Student: The target is a bacterial PD-(D/E)XK nuclease superfamily protein: MEDATSHGRIDMAVLHAGRVFLFEFKVVDRQATGQALRQIKDRGYADKYRARGEPIHLVGIEFGRAERNVVGFEVETLGG
The starting antibody Fv, numbered sequentially along each chain, is: VH: EVQLVESGGGLVQPGGSLRLSCAASGFTLSIYGMNWVRQAPGKGLEWVSWIFGNIEPPYYADSVKGRFTISRDNAKNSLSLQMNSLRDEDTAVYYCARAAIRGLVSEMDVWGQGTTVTVSS VL: DIQMTQSPSSVSASVGDRVTITCRASQGIDKYLAWYQQKPGKAPKFLIYADDDLESGVPSRFSGSGSGTDFTLTISSLQPEDFATYYCLQTHDLPLTFGGGTKVEIK

Modelled complex:
């Protein structure tokens, strides 16, 4: 379990209400790049959760340094 | 500082309506799951509603389904609970609470101090 | 709906006592349970997970254990600031459901 684990922090996975949420956070300069969601998909993070049969939400979040705020929030859902 | 502040509580007659608001500061509300939780005088906690993103419809406890509507205003960084057809048993302190994005089990890591709704004739 | 039966409803205890609080789920919820502490006139506060080795910000005297249907919160040596009401919450299924609460009072 990633370092979020020893502290309950799983920036990769949250199991909640019969759902799996896979989060990826990226810091970008100004504009959303899509890298957060793309990384979740490219690295196959969902693979180990597919056997559970629950919906899997891939959640890419990008924080902009210039904006000092969220500039990207993308969700893709995989059926169970 | 991460903070939630509820408002809009008050005294209302049965059958009436109220709209509760929950203002978030120190974080972007729209990326989190958000909850309403209530507590009747002298009683325990009761989960009321949950909303996350636009990927699923909001969820409600059976006791409020059809009468209450949870919503978000991303521009104002706020959460709302529209309460219609209020009953005596809806009398409670209402808390908004943020679902954590860290931890394998999503706890409610940030709570407001609550707003009191009293439904009485 | 998953019902959470929490016991006892209250306990009188002295500083230094060991206090044990239990929650039982009406069906298996794996480890999808969290404990909350609430002091009078205040909002609830997240305390620990069901089977948690302590993380930063939680005193080492608190421990959670259990899986499936039976869960325990233990306070190994009660301190003055621990007199409060404790709730379990299951997050396995919607609707989310709290236990009925356990009020820990000074003896």
């Amino acid at each position: 379990m990633e370092d979020a684990t020893s502290h309950g922090r799983i920036d990769m996975a949250v199991l909640h209400a019969g759902r799996v949420f896979l989060f990826e956070f990226k810091v970008v300069d100004r504009q959303a790049t899509g890298q957060a969601l793309r990384q979740i998909k490219d690295r196959g993070y969902a693979d180990k959760y597919r056997a559970r049969g629950e919906p899997i939400h891939l959640v890419g979040i990008e924080f902009g340094r210039a904006e000092r705020n969220v500039v990207g929030f993308e969700v893709e859902t995989l059926g169970g | 500082e991460v903070q939630l502040v509820e408002s809009g509580g008050g005294l209302v007659q049965p059958g009436g309506s109220l709209r509760l608001s929950c203002a978030a500061s120190g974080f972007t509300l729209s990326i989190y799951g958000m909850n309403w939780v209530r507590q009747a005088p002298g009683k325990g906690l009761e989960w009321v509603s949950w909303i996350f993103g636009n990927i699923e419809p909001p969820y409600y406890a059976d006791s409020v389904k059809g009468r209450f509507t949870i919503s978000r205003d991303n521009a104002k960084n706020s959460l709302s609970l529209q309460m219609n057809s209020l009953r005596d048993e809806d009398t409670a302190v209402y808390y908004c609470a943020r679902a954590a994005i860290r931890g394998l089990v999503s706890e409610m890591d940030v709570w407001g101090q609550g707003t009191t709704v009293t439904v009485s004739s | 709906d998953i019902q959470m039966t929490q016991s006892p409803s209250s306990v009188s205890a002295s500083v230094g006592d060991r206090v044990t609080i239990t929650c039982r789920a009406s069906q298996g919820i794996d480890k999808y349970l969290a404990w909350y502490q609430q002091k009078p006139g205040k909002a609830p506060k997240f305390l620990i997970y069901a089977d948690d080795d302590l993380e930063s910000g939680v005193p080492s005297r608190f421990s959670g254990s259990g899986s499936g249907t039976d869960f325990t919160l233990t306070i190994s040596s009660l301190q003055p600031e621990d007199f409060a009401t404790y709730y379990c919450l299951q997050t396995h299924d919607l609707p989310l459901t709290f236990g009925g609460g356990t009020k820990v009072e000074i003896k």

Tutor: All the structures and binding effects we discuss are predicted by computation, not measured in a laboratory.

Student: If you tried VH p.Arg102Thr, what would you anticipate for binding?

Tutor: A large decline. Arg102, in CDR-H3, has no steady target contact, yet the threonine design cannot be placed confidently on the target. The contacts don't explain this loss.

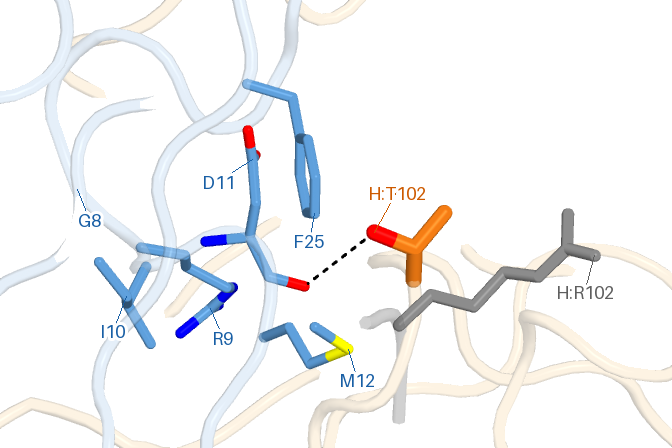
VH p.Arg102Thr, with the old side chain gray, the new one orange, and target Gly8 to Met12 and Phe25 blue. Dashes in these pictures mark polar contacts in a single prediction; the text counts only contacts that most of the models share.

Student: Might VH p.Ala99Asp be expected to bind more poorly?

Tutor: No, it is predicted to bind better, and it becomes the parent. Alanine at this CDR-H3 position makes no lasting contact, whereas aspartate hydrogen-bonds to target His16 and rests against it. A carboxylate suits a histidine ring that can donate a hydrogen bond, which probably outweighs VH Trp50 losing its packing against that histidine.

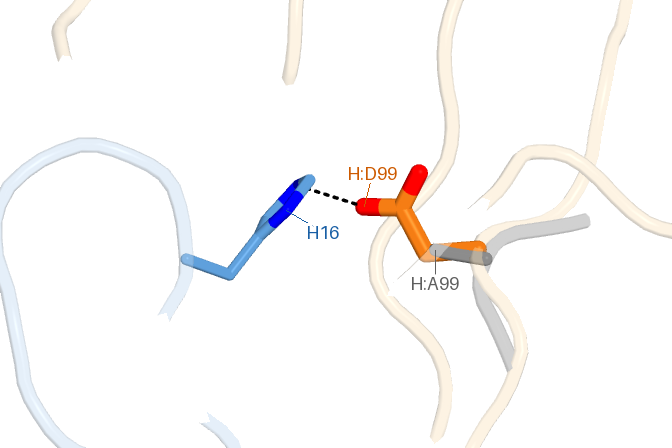
VH p.Ala99Asp beside target His16.

Student: Does VH p.Ile55Val reduce affinity?

Tutor: No, predicted affinity increases, so valine is carried forward. Both side chains pack against target Val75 from CDR-H2. Valine keeps the branched, hydrophobic character with one carbon fewer and may fit more easily, though the contacts show no clear cause.

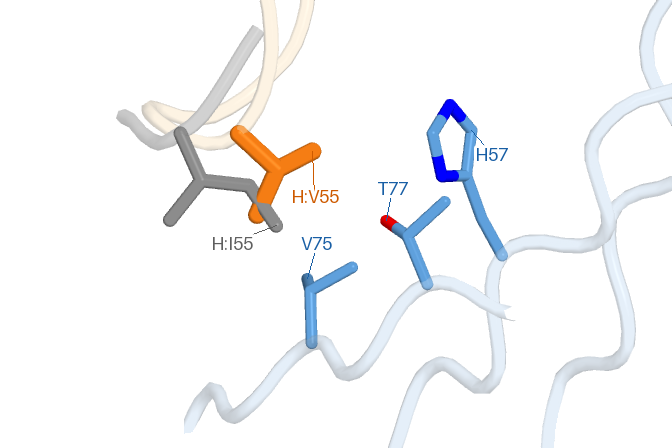
VH p.Ile55Val with target His57, Val75 and Thr77.

Student: Assess whether VL p.Thr91Ala damages binding.

Tutor: It does; modelled binding suffers badly. In CDR-L3, Thr91 leans on target His16 and forms a backbone-to-backbone hydrogen bond with target Ala17. With alanine, no reliable binding arrangement emerges. Alanine could make the same backbone bond, so the threonine side chain probably matters for packing or for positioning the loop.

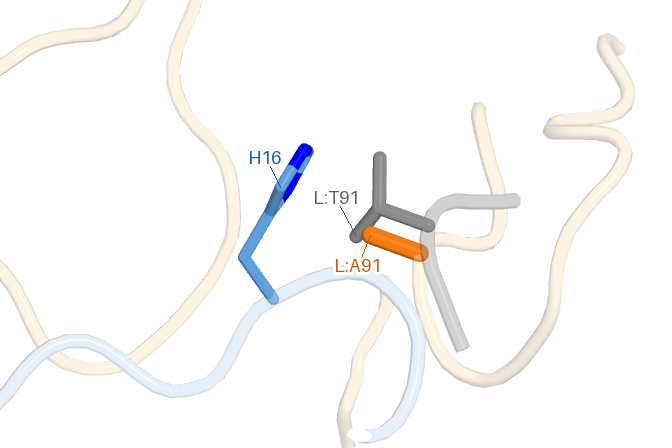
VL p.Thr91Ala next to target His16.

Student: What outcome would you anticipate from VH p.Ser106Asn?

Tutor: A steep decline in predicted binding. Ser106 in CDR-H3 sits against target His16, and the asparagine design has no trustworthy placement. Both residues are polar, so the larger amide may simply need more room than this spot offers.

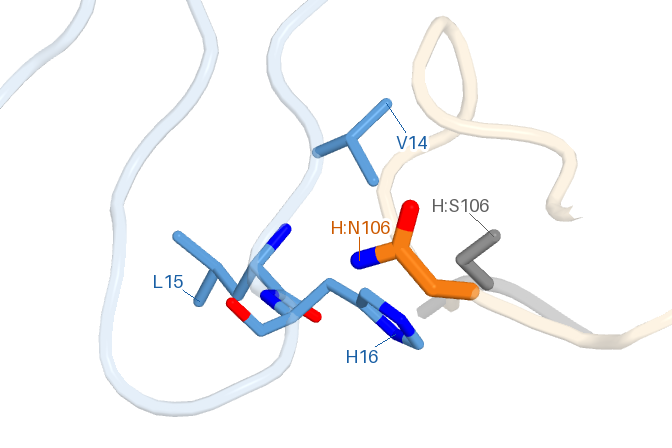
VH p.Ser106Asn laid onto the parent's pose, with target Val14, Leu15 and His16.

Student: Might VH p.Glu56Lys bind more poorly?

Tutor: Yes, far poorer binding is expected. Glu56 in CDR-H2 forms a salt bridge with target Arg19 and a hydrogen bond to target His57. How the lysine design would sit is uncertain, but reversing the charge likely turns attraction to the arginine into repulsion.

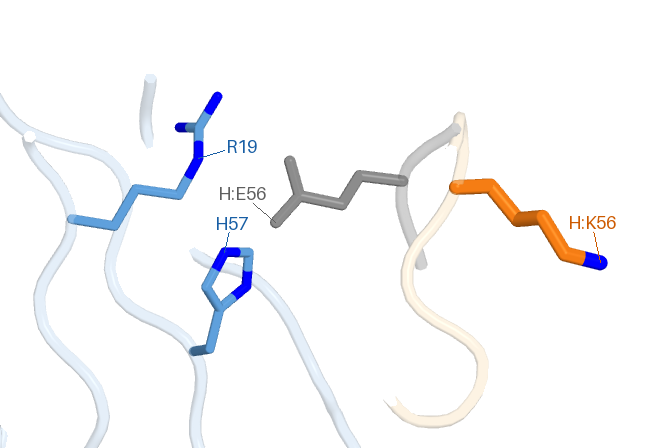
VH p.Glu56Lys with target Arg19 and His57.

Student: Does VH p.Glu107Gly lower affinity?

Tutor: No, computed affinity rises, and this design is the new parent. The CDR-H3 glutamate has no stable partner on the target, while glycine just grazes target His16. So faint a contact hardly explains the gain; removing the side chain may relieve crowding or let the loop bend more favorably.

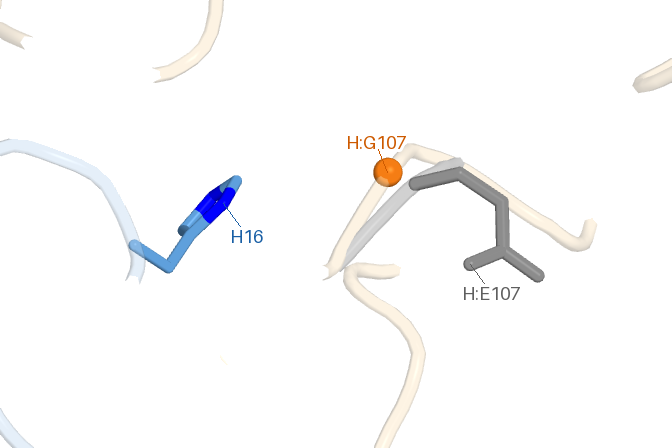
VH p.Glu107Gly near target His16.

Student: Assess whether VH p.Ile31Tyr harms binding.

Tutor: It does; predicted binding suffers greatly. Ile31 in CDR-H1 nestles against a hydrophobic patch of target Ile61, Val70 and Phe73. Tyrosine keeps the latter two but loses Ile61. VH Thr28 also loses its hydrogen bond to target Asn69 and its packing with Val70, and VH Phe52 parts from target Val75. The bulky ring plausibly displaces its neighbors.

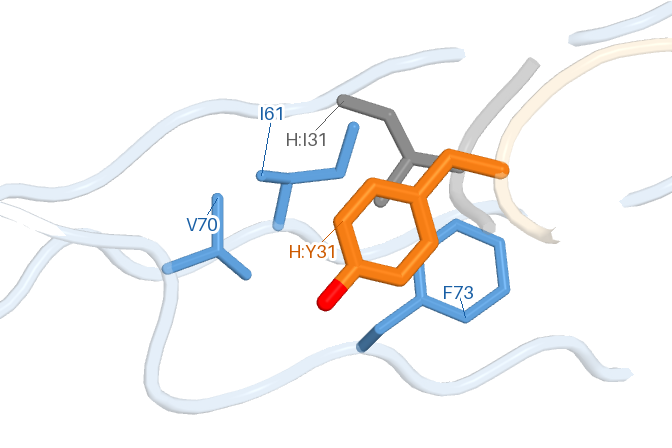
VH p.Ile31Tyr with target Ile61, Val70 and Phe73.

Student: If you tried VH p.Ile31Gln instead, what would you anticipate?

Tutor: A large decline in modelled binding. Glutamine reaches the same target residues as isoleucine, but VH Thr28 again loses its contacts, and VH Leu104 stops packing against target Leu15. A polar amide is probably a poor match for this oily surface, even when it touches it.

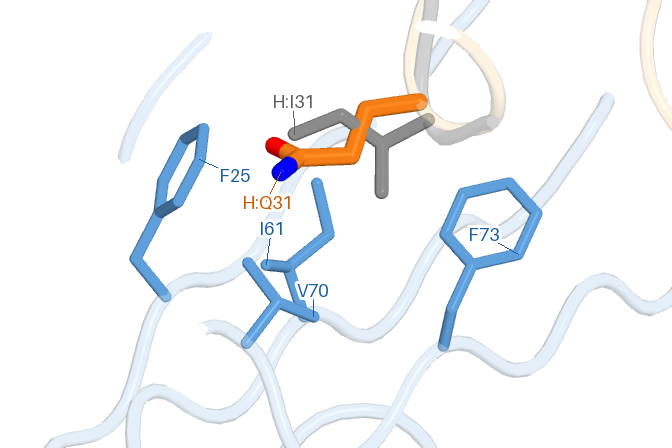
VH p.Ile31Gln with target Phe25, Ile61, Val70 and Phe73.

Student: Might VH p.Gly107Leu be expected to bind less well?

Tutor: Yes, much weaker binding is expected. Glycine's light touch on target His16 disappears, and leucine finds no steady contact. Although VH Glu56 gains packing with target His57, VH Phe52, VH Leu104 and VL Leu96 lose theirs with target Val75, Leu15 and Ala17, respectively. Glycine outperforms both a charged and a hydrophobic residue here, suggesting that space or backbone freedom is what counts.

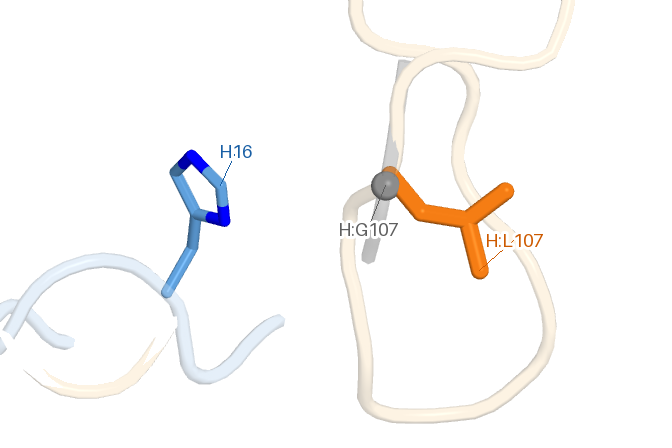
VH p.Gly107Leu near target His16.

Student: Does VH p.Ile31Leu reduce affinity?

Tutor: Yes, predicted affinity decreases, though less than with tyrosine or glutamine. Leucine still covers target Ile61, Val70 and Phe73, but VH Thr28 lets go of target Asn69 and Val70. All three replacements share that loss, so isoleucine's branch close to the backbone may help hold CDR-H1 in place.

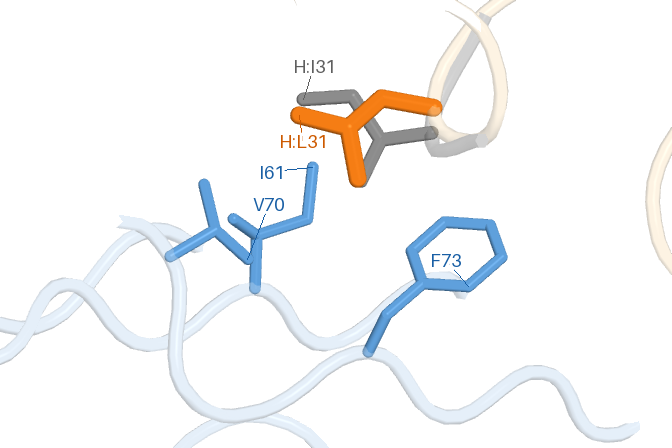
VH p.Ile31Leu with target Ile61, Val70 and Phe73.

Student: Assess whether VH p.Phe52His damages binding.

Tutor: It does; computed binding suffers severely. Phe52 in CDR-H2 lies against target Phe21, His57, Phe73 and Val75, whereas histidine meets only target Phe21 and Phe23. Nearby contacts shift: VH Trp50 trades target Arg19 for His16, VH Val55 gains target Phe73, and VH Glu56 adds packing with Arg19. Meanwhile VH Thr28 loses its bond to target Asn69, and VL Leu96 leaves target Ala17. The smaller, more polar ring seems unable to fill this largely hydrophobic site.

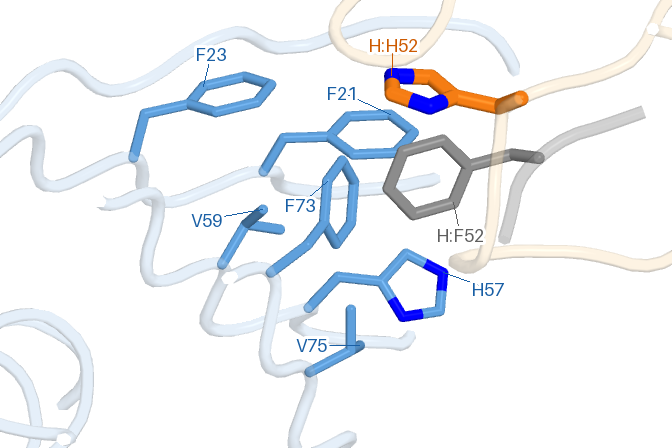
VH p.Phe52His with target Phe21, Phe23, His57, Val59, Phe73 and Val75.

Student: What would you anticipate for VH p.Trp50Ile?

Tutor: A sharp decline in predicted binding. Trp50 in CDR-H2 packs against target Arg19 and Phe21, and the isoleucine design yields no dependable complex. A broad, flat indole suits both arginine and aromatic neighbors, so hydrophobicity alone is probably not enough.

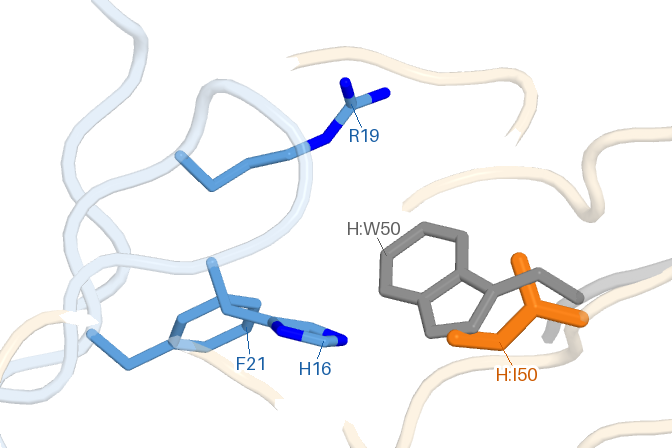
VH p.Trp50Ile laid onto the parent's pose, with target His16, Arg19 and Phe21.

Student: Might VH p.Asp99Glu bind more poorly?

Tutor: Yes, poorer binding is expected. Glutamate preserves the hydrogen bond and packing with target His16, but VH Ser106 loses touch with that histidine, and VL Leu96 with target Ala17. The charge is unchanged, so the extra methylene may be nudging the surrounding residues apart.

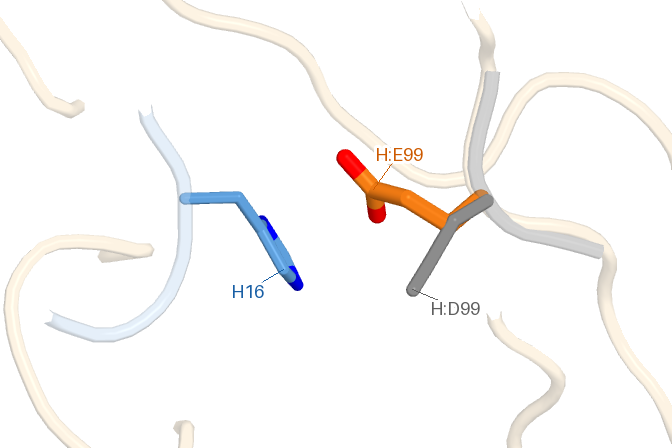
VH p.Asp99Glu beside target His16.

Student: Does VH p.Phe52Gly lower affinity?

Tutor: Yes, modelled affinity falls a long way, and the design's position on the target becomes uncertain. Glycine removes the ring that spans target Phe21, His57, Phe73 and Val75, presumably leaving a gap. Together with the histidine result, this argues for a large nonpolar side chain.

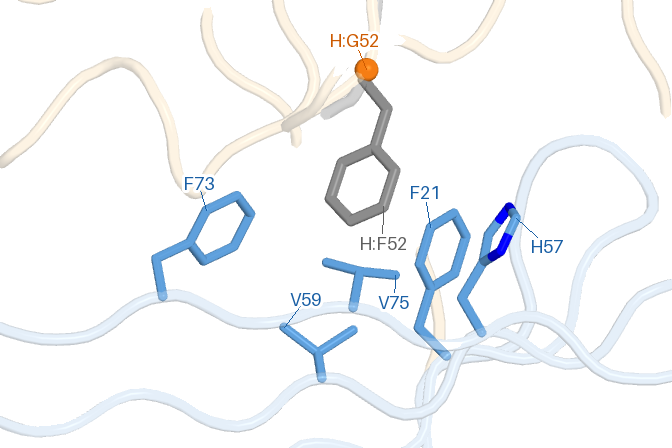
VH p.Phe52Gly laid onto the parent's pose, with target Phe21, His57, Val59, Phe73 and Val75.

Student: Assess whether VL p.His92Tyr harms binding.

Tutor: It doesn't; predicted binding is about the same, and the parent is kept. This CDR-L3 position hydrogen-bonds to target Gly18 backbone to backbone with either residue, which likely explains the tolerance. VH Val105 gains packing against target Leu15, and VH Ser106 a backbone hydrogen bond to it, without evident benefit.

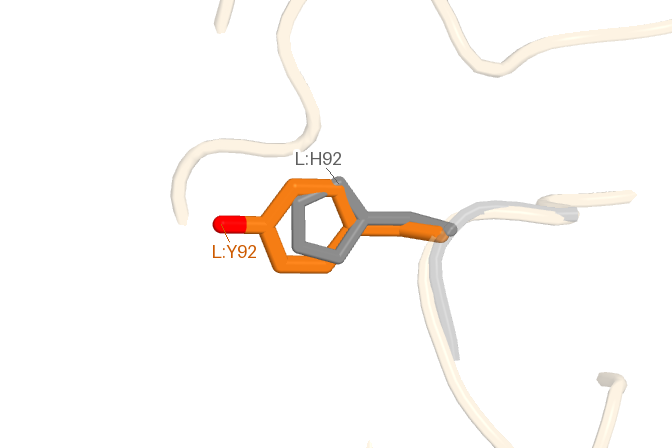
VL p.His92Tyr, with no target residue close enough to be drawn.

Student: Which design comes out best overall?

Tutor: The one combining VH p.Ile55Val, p.Ala99Asp and p.Glu107Gly. It is predicted to bind far better than the starting design, and its interface is modelled with confidence. Its sequence is: VH: EVQLVESGGGLVQPGGSLRLSCAASGFTLSIYGMNWVRQAPGKGLEWVSWIFGNVEPPYYADSVKGRFTISRDNAKNSLSLQMNSLRDEDTAVYYCARDAIRGLVSGMDVWGQGTTVTVSS VL: DIQMTQSPSSVSASVGDRVTITCRASQGIDKYLAWYQQKPGKAPKFLIYADDDLESGVPSRFSGSGSGTDFTLTISSLQPEDFATYYCLQTHDLPLTFGGGTKVEIK

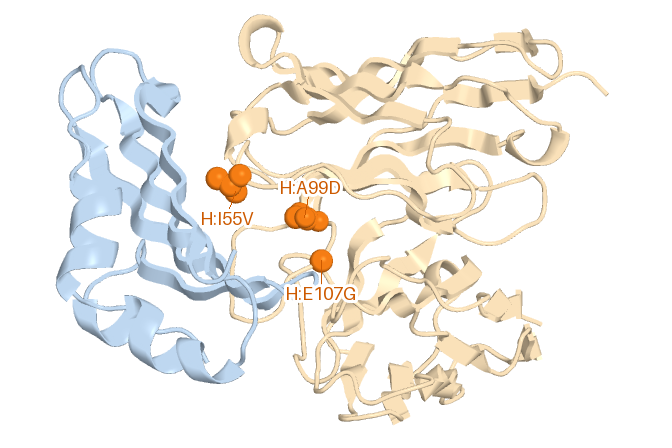
The whole final complex, with the target pale blue, the binder pale orange, and VH Val55, Asp99 and Gly107 as orange spheres.

Student: So what does this target want from a binder?

Tutor: The predictions favor well-fitted hydrophobic side chains on its strands: VH Ile31 against target Ile61, Val70 and Phe73, the aromatic VH Trp50 and Phe52 around target Phe21, and a compact VH Val55 against target Val75. VH Ile101 adds packing with target Phe23, as do VH Leu104 and VL Tyr32 with target Leu15.

Among polar contacts, they favor an acidic VH Glu56 facing target Arg19, and VH Thr28 bonded to target Asn69. Target His16 is best surrounded by short side chains, namely VH Asp99, VH Ser106 and VL Thr91, with glycine at VH position 107. Backbone hydrogen bonds to target Leu15, Ala17 and Gly18 complete that region.

They disfavor reversing the charge of VH Glu56, adding bulk near target His16, shrinking the CDR-H2 aromatics at positions 50 and 52, trimming VL Thr91, or changing the shape or polarity of VH Ile31. They also favor keeping VH Arg102, since a residue without a steady contact is not necessarily free to change.